# Designing an antibody against a bacterial DUF2188 protein

The target is a bacterial protein containing a DUF2188 domain, and the binder is an antibody Fv.

Target sequence: MASREQNEHKFTHWVTLPGGGRRYWLEISGRHGWYARYVKEVDATEQTTRFCQEIYNPSGELVEVHEKFPTDKGHRKVR

Starting binder: VH: EVKLVESGGGLVKPGGSLKLSCTASGITLSENYISWVRQIPEKRLEWVASINADGDTYYPDSVKGRFTISRDNVRNILYLQMSSLRSEDTALYYCARGSSFDYWGQGTLVTVSS VL: DIVMTQAAFSNPVTLGTSASISCRSTKSEEYYGFDLEVYWYLQKPGQSPQLLIYQMGERASGVPDRFSSSGSGTDFTLRISRVEAEDVGVYYCAQEDHNPHTFGGGTKLEIK

In silico complex, binder last:
Amino acid sequence: MASREQNEHKFTHWVTLPGGGRRYWLEISGRHGWYARYVKEVDATEQTTRFCQEIYNPSGELVEVHEKFPTDKGHRKVR
Amino acid sequence: EVKLVESGGGLVKPGGSLKLSCTASGITLSENYISWVRQIPEKRLEWVASINADGDTYYPDSVKGRFTISRDNVRNILYLQMSSLRSEDTALYYCARGSSFDYWGQGTLVTVSS
Amino acid sequence: DIVMTQAAFSNPVTLGTSASISCRSTKSEEYYGFDLEVYWYLQKPGQSPQLLIYQMGERASGVPDRFSSSGSGTDFTLRISRVEAEDVGVYYCAQEDHNPHTFGGGTKLEIK
Repeated sequence: MASREQNEHKFTHWVTLPGGGRRYWLEISGRHGWYARYVKEVDATEQTTRFCQEIYNPSGELVEVHEKFPTDKGHRKVR
Repeated sequence: EVKLVESGGGLVKPGGSLKLSCTASGITLSENYISWVRQIPEKRLEWVASINADGDTYYPDSVKGRFTISRDNVRNILYLQMSSLRSEDTALYYCARGSSFDYWGQGTLVTVSS
Repeated sequence: DIVMTQAAFSNPVTLGTSASISCRSTKSEEYYGFDLEVYWYLQKPGQSPQLLIYQMGERASGVPDRFSSSGSGTDFTLRISRVEAEDVGVYYCAQEDHNPHTFGGGTKLEIK
């Protein structure tokens, strides 16, 4: 389990969620204006509740999600 | 708590067929990305098939057209149907959970030899 | 395919000192090719591989804090501080972000 300080070092962005948790993300550039985000959500005690990869097209639209935690469902397209 | 148990390995001649099973407990296969990964006897690990929660299947070119991953959601069993087997398919075959392969079975040995 | 490259042997280390294991990747040729999330595994003699590092450098459950990872782009490192006898085995790096999923060839950690 990562501490809040560790998460703040790994993920350069975050917002506070209702209930005192946080959503962290790290944005990774790809080719041709595409980008990905690695997203970690935690509860108020900093316990991870969700981790996923999101893929965005050059227009900023979310097109694919890979849920990795708590259950890894594999890559799945957004509909 | 998660347990993955592979079975169905054995000795098969080149060109033959074999069906492997992975019995799962502590997870629901239909909700998870699940893979077969093989280990060449000396050390090399190679991914050979995956199935995602939606039922989409994925294969590397080395086995595409010869191997088929499937699952029985009622019995919670993962399968690997192998055909047109070659000597380079000789390996210990594991099932593994998720894209991170955070749980592995103990493997089942497939030997392809004359 | 993304090729993950590791040396077959680490420099032998004295118990209680640090070891580093390197992994290099080729770049993806896919249209939107992203930098990789790299996974690390340990396979102890006679055992199945076990996950050490995932989720952009987080240790898997039960993995001691003396294991850490670093790296960016195509160069990645697993560091083991205060090496113990139970750390002996083969260390693999891997990626799953681009199909096919690929593993490094493994690096055997040796104790002096």

The site spans several strands, with hydrophobic residues such as Ile28, Trp34 and Ile55 alongside polar ones such as Arg31, His66 and Lys68. It continues into a loop from Thr71 to Lys77.

Binder residues carry H: for the heavy chain or L: for the light chain and are numbered sequentially along each; target residues have no prefix. All structures and outcomes here are computed predictions, with no laboratory measurement behind them. Each mutant is compared with the parent sequence, the best design up to that point.

## H: tyrosine 58 to leucine and H: glycine 98 to threonine

H:Tyr58 in CDR-H2 grazes His75, and H:Gly98 in CDR-H3 grazes Asp72. What happens when they become leucine and threonine?

The modelled interface is about level, and the parent sequence stays. H:Leu58 has no lasting contact, while H:Thr98 still grazes Asp72. H:Ser99 loses its hydrogen bond to His66 and L:Glu96 approaches the like-charged Asp72, with no evident net cost.

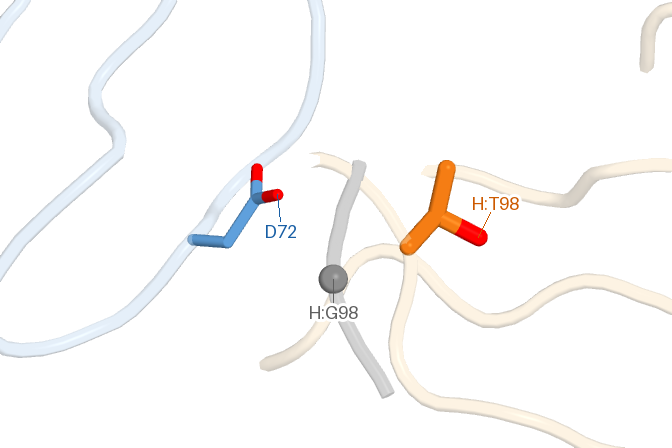
H: glycine 98 to threonine beside Asp72, with the old residue in gray, the new one in orange and the target in blue. Throughout, dashed lines are the polar contacts of just the one model drawn; the discussion ignores those that don't recur across predictions.

## H: asparagine 32 to leucine

H:Asn32 in CDR-H1 lightly contacts Thr71 and Asp72. Does a nonpolar leucine make a difference?

By the score, hardly any, so it is not kept. Leucine adds only a faint contact with Lys73, suggesting that neither side chain contributes much.

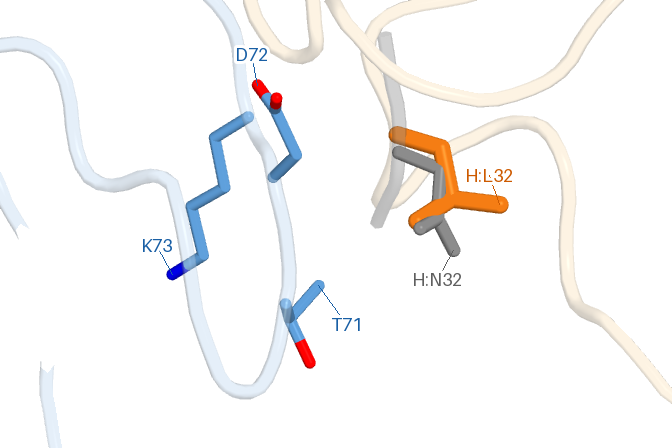
H: asparagine 32 to leucine, with Thr71, Asp72 and Lys73.

## H: serine 100 to histidine and L: aspartate 35 to serine

H:Ser100 in CDR-H3 brushes Asp72, while L:Asp35 in CDR-L1 rests against Ile28. How do histidine and serine fare in their places?

This mutant roughly ties with the parent sequence, which stays. H:His100 skims Lys68 and Asp72, and L:Ser35 lets go of Ile28. That packing may matter little, unless the substitutions offset each other.

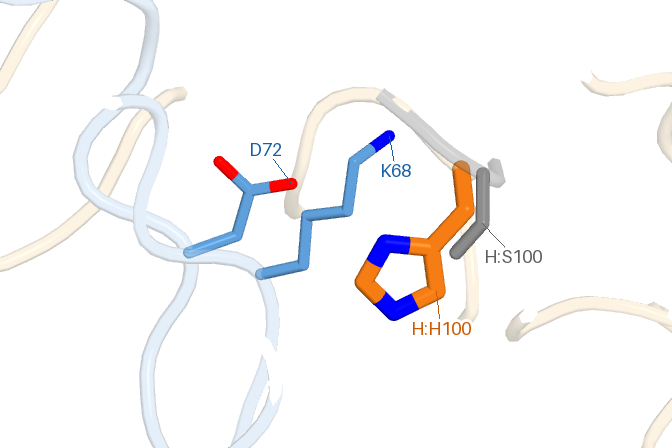
H: serine 100 to histidine, with Lys68 and Asp72.

## H: tyrosine 58 to glutamine

H:Tyr58 only just reaches His75. What follows when a flexible glutamine replaces its ring?

The modelled interface holds steady, and the substitution is set aside. Glutamine makes no persistent contact, so the ring's touch on His75 appears dispensable.

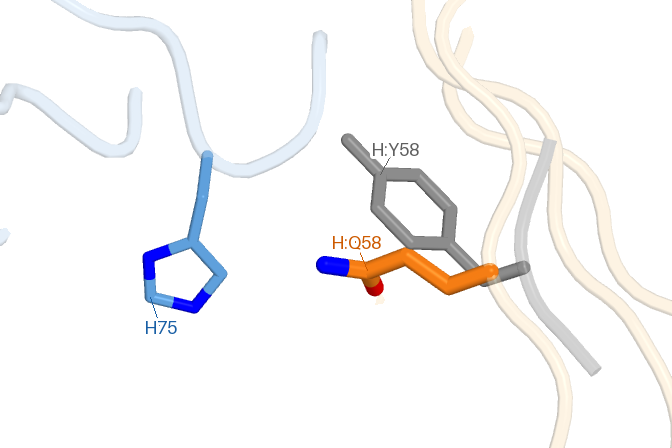
H: tyrosine 58 to glutamine, with His75.

## L: glutamate 30 to aspartate

L:Glu30 in CDR-L1 makes marginal contact with Arg31. Does it matter if the same charge sits on a shorter side chain?

The modelled interface improves, and this mutant becomes the parent sequence. L:Asp30 has no stable target contact, and L:Asp97 loses a hydrogen bond to Tyr38, so the contacts do not explain the gain.

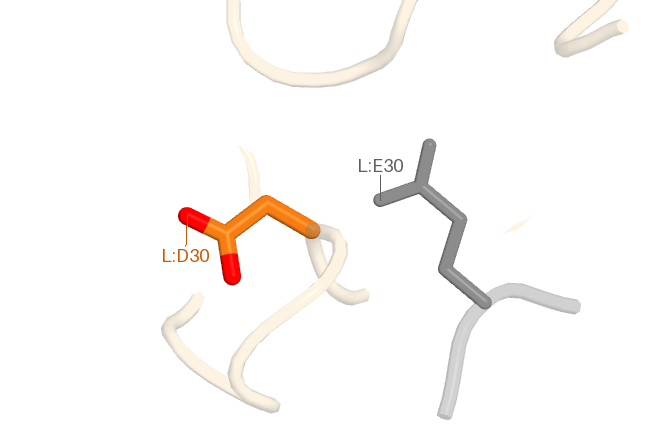
L: glutamate 30 to aspartate, with the old binder overlaid on the new pose and no target residue near enough to draw.

## H: asparagine 52 to tyrosine and L: glutamate 58 to tyrosine

H:Asn52 in CDR-H2 hydrogen-bonds to the His75 backbone, and L:Glu58 in CDR-L2 forms salt bridges with Lys10 and Lys40. What does tyrosine do at both positions?

The mutant is far inferior by the score and is discarded. It cannot be placed reliably on the target, leaving its contacts unknown. Tyrosine lacks both asparagine's compact amide and glutamate's charge, so either substitution could be responsible.

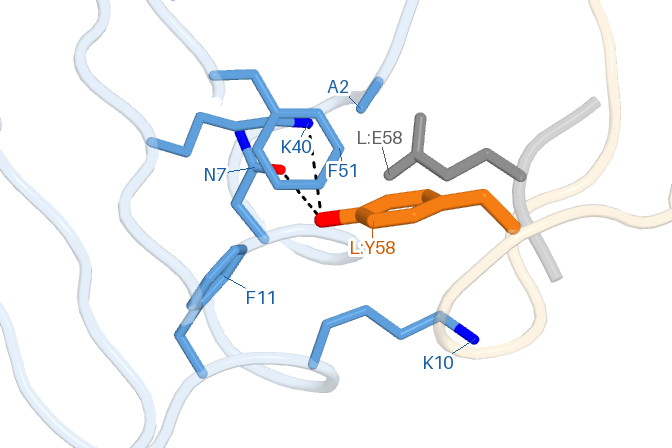
L: glutamate 58 to tyrosine, with target residues including Lys10, Lys40 and Phe51.

## H: tyrosine 33 to leucine

H:Tyr33 in CDR-H1 shares a backbone hydrogen bond with Asp72 and lies against Lys73 and Gly74. How does leucine compare?

The modelled interface deteriorates, so tyrosine stays. Leucine keeps the backbone bond and packs against Asp72 and Gly74, but no longer Lys73. H:Asp54 also loses its packing on Arg76, although L:Glu29 and L:Asp30 gain backbone hydrogen bonds to Arg31. A flat ring probably covers this target loop better than a branched side chain.

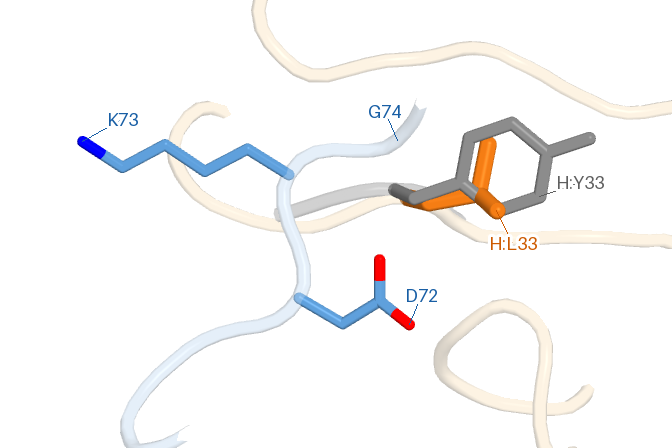
H: tyrosine 33 to leucine, with Asp72, Lys73 and Gly74.

## H: serine 99 to proline

H:Ser99 in CDR-H3 hydrogen-bonds to His66 and Asp72, and its backbone also bonds to Asp72. What is the effect of proline?

The modelled interface deteriorates sharply, and the parent sequence stands. No dependable pose emerges. Proline has neither a hydroxyl nor a backbone NH, so it likely dismantles these bonds, and it may also distort the loop.

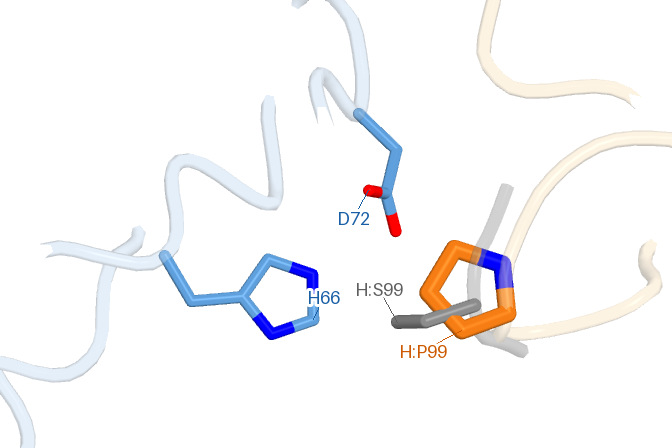
H: serine 99 to proline, with His66 and Asp72.

## H: glutamate 31 to glutamine and H: aspartate 54 to glutamate

H:Glu31 in CDR-H1 skims Thr71, Asp72 and Lys73, while H:Asp54 in CDR-H2 packs and forms a salt bridge with Arg76. What comes of neutralizing the first and lengthening the second?

By the score, the pair is inferior and is dropped. H:Gln31 keeps the same faint contacts, but H:Glu54 scarcely meets Arg76. The lost salt bridge is the likeliest cause, despite new light-chain contacts with Arg31 and Tyr38, though neither substitution is tested alone.

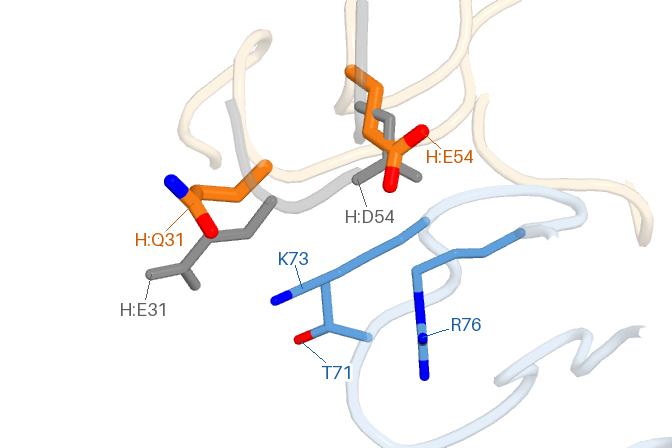
H: glutamate 31 to glutamine and H: aspartate 54 to glutamate, with Thr71, Lys73 and Arg76.

## H: serine 99 to threonine

H:Ser99 holds His66 and Asp72 through hydrogen bonds. How does the site respond to threonine's extra methyl group?

The modelled interface improves, and threonine joins the parent sequence. H:Thr99 retains serine's hydrogen bonds and also packs against both partners. Unlike proline, it preserves the hydroxyl and backbone NH, while its methyl probably fills spare room.

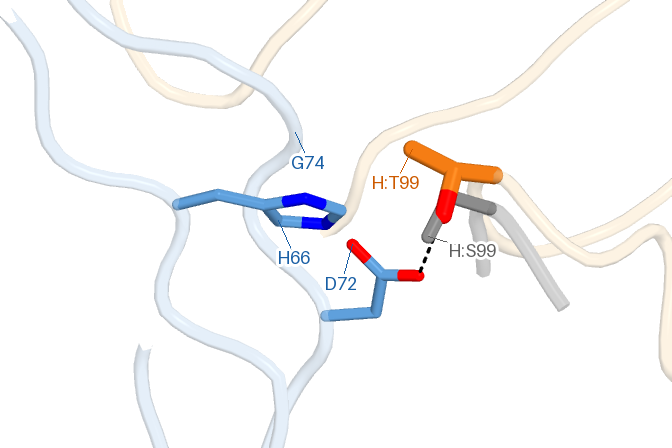
H: serine 99 to threonine, with His66, Asp72 and Gly74.

## H: glycine 98 to asparagine and L: glutamate 37 to tryptophan

In the current parent sequence, H:Gly98 grazes Asp72 and L:Glu37 in CDR-L1 grazes Tyr38. What happens when both grow larger?

The result is far inferior by the score, and neither substitution is kept. H:Asn98 has no lasting contact, L:Trp37 packs against Leu26 and Tyr38, and L:Gln55 loses its hydrogen bond to Lys68. Added bulk or lost charge may disturb the area around Lys68, outweighing contacts gained at H:Tyr33 and L:Asp30, but the two effects cannot be assigned to either substitution with certainty.

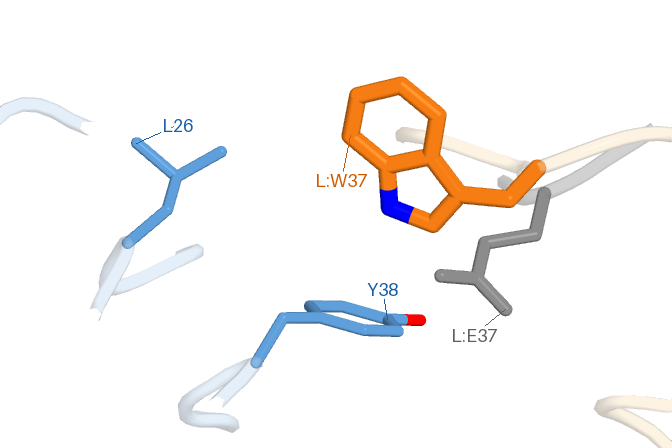
L: glutamate 37 to tryptophan beside Leu26 and Tyr38, with the old binder overlaid on the new pose.

## H: glutamate 31 to isoleucine

H:Glu31 sits at the fringe of Thr71, Asp72 and Lys73. Does a hydrophobic isoleucine change anything?

The modelled interface is essentially unchanged in quality, so glutamate remains. Isoleucine settles against Thr71, a contact that may be too peripheral to count.

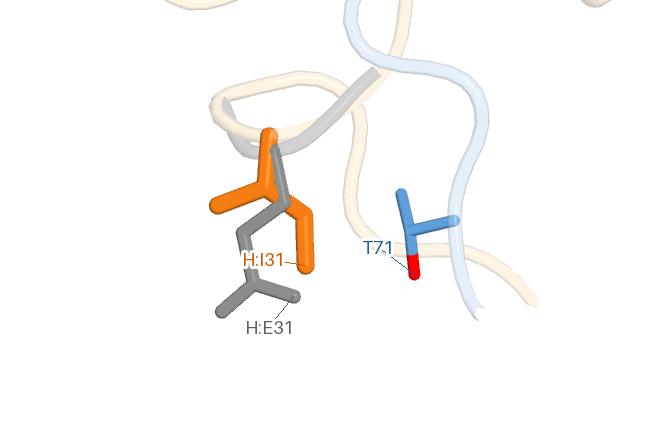
H: glutamate 31 to isoleucine, with Thr71.

## H: tyrosine 33 to leucine, alongside H:Thr99

H:Tyr33 now lies against Gly74 and retains its backbone bond to Asp72. How does leucine fare in this parent sequence?

The modelled interface deteriorates greatly, and tyrosine is retained. The mutant has no trustworthy pose to inspect, but losses in both backgrounds suggest that the ring helps seat the target loop.

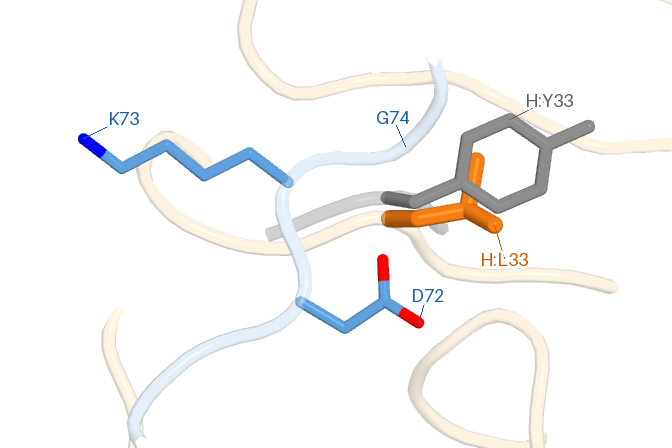
H: tyrosine 33 to leucine, beside Asp72, Lys73 and Gly74.

## L: tyrosine 31 to leucine and L: proline 100 to leucine

Neither L:Tyr31 in CDR-L1 nor L:Pro100 in CDR-L3 consistently contacts the target in this parent sequence. What results when both become leucine?

This mutant is far superior by the score, and both substitutions are carried forward. The backbones of L:Leu31 and L:Asp30 now hydrogen-bond to Arg31, while L:Leu100 still lacks a stable contact. L:His98 gains packing on Ile55, as does H:Tyr33 on Lys73. The loops may settle into a better fit, though neither leucine can be credited alone.

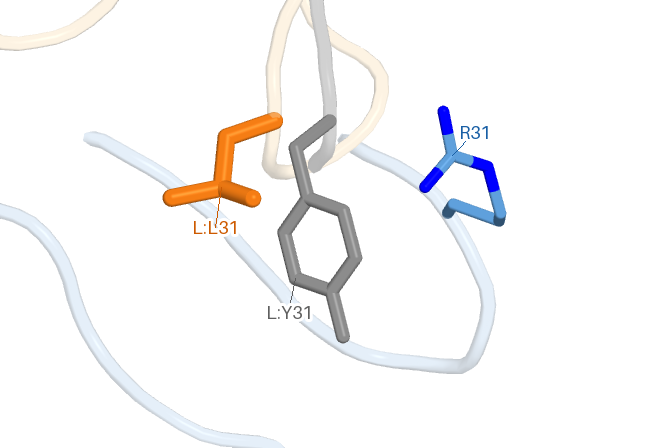
L: tyrosine 31 to leucine, with Arg31.

## H: alanine 53 to leucine

H:Ala53 in CDR-H2 rests against Lys73, and their backbones share a hydrogen bond. What does a larger side chain do here?

The modelled interface deteriorates, leaving alanine in place. Leucine keeps both interactions and adds packing on Arg76, so the contacts offer no clear explanation. Its bulk may be awkward beside these charged residues.

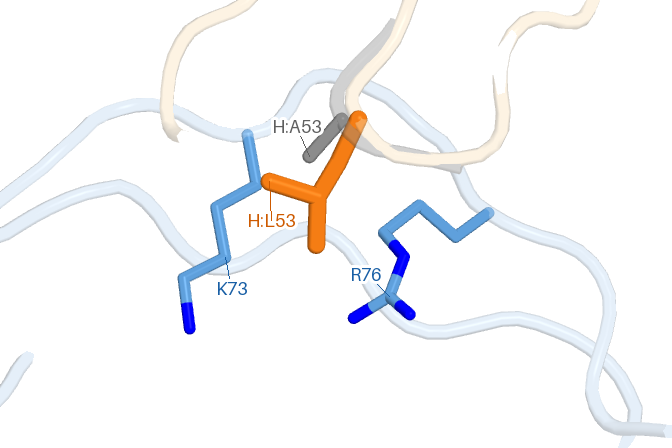
H: alanine 53 to leucine, with Lys73 and Arg76.

## H: glutamate 31 to tyrosine and H: tyrosine 58 to asparagine

H:Glu31 brushes Thr71, Asp72 and Lys73, and H:Tyr58 brushes His75. What if the first gains a ring and the second loses one?

The mutant is comparable by the score, and the parent sequence stays. H:Tyr31 makes the same light contacts, H:Asn58 makes none that last, and L:Glu58 loses its salt bridge to Lys10. Both substituted positions again appear tolerant.

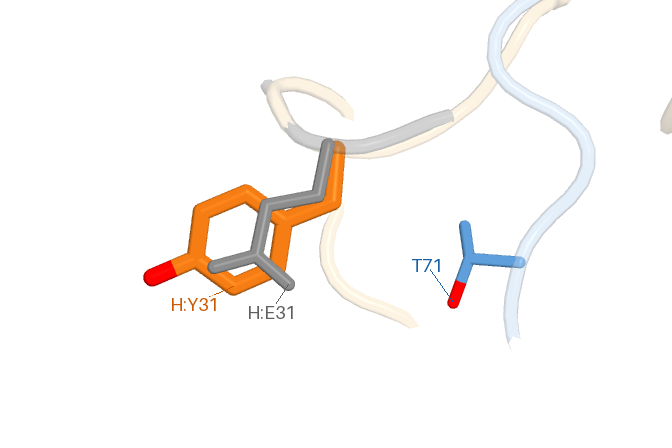
H: glutamate 31 to tyrosine, with Thr71.

## The resulting design and its lessons

The best design combines L: glutamate 30 to aspartate, H: serine 99 to threonine, L: tyrosine 31 to leucine and L: proline 100 to leucine. It is far superior to the start by the score, and its interface is predicted with confidence.

Final binder: VH: EVKLVESGGGLVKPGGSLKLSCTASGITLSENYISWVRQIPEKRLEWVASINADGDTYYPDSVKGRFTISRDNVRNILYLQMSSLRSEDTALYYCARGTSFDYWGQGTLVTVSS VL: DIVMTQAAFSNPVTLGTSASISCRSTKSEDLYGFDLEVYWYLQKPGQSPQLLIYQMGERASGVPDRFSSSGSGTDFTLRISRVEAEDVGVYYCAQEDHNLHTFGGGTKLEIK

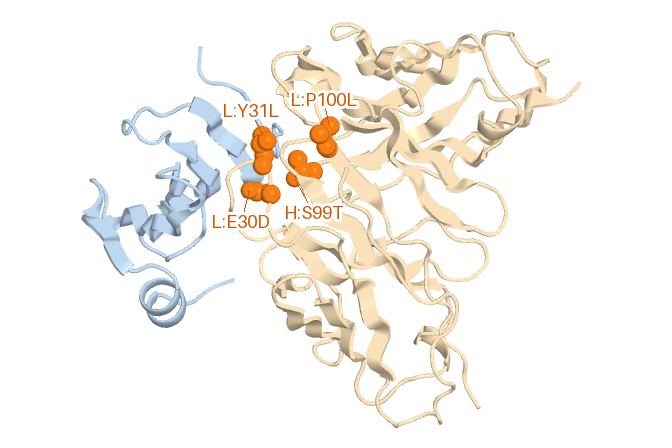
The final complex, with the target in pale blue, the binder in pale orange and side chains that differ from the start as orange spheres.

On the heavy chain, the predictions favor a close fit to the target loop. That means an aromatic H:Tyr33 and a small H:Ala53, whose backbones pair with Asp72 and Lys73, and a short acidic H:Asp54 facing Arg76. H:Thr99 offers hydrogen bonds and packing to His66 and Asp72, while H:Asn52 bonds to the His75 backbone.

On the light chain, they favor L:Asp30 and the pair L:Leu31 and L:Leu100, with the CDR-L1 backbone holding Arg31. In the final model, the aromatic L:Tyr32 and L:Phe34 cover the hydrophobic strand surface, L:Gln55 bonds to Lys68, and the polar L:Glu96, L:His98 and L:Asn99 engage His75, although these positions are never varied.

The predictions disfavor proline in place of H:Thr99 and leucine in place of H:Tyr33 or H:Ala53. Less certainly, since the evidence comes from paired substitutions, they discourage lengthening H:Asp54 or putting large aromatics in place of H:Asn52, L:Glu37 or L:Glu58. Changes at the peripheral H:Glu31 and H:Tyr58 bring little predicted benefit.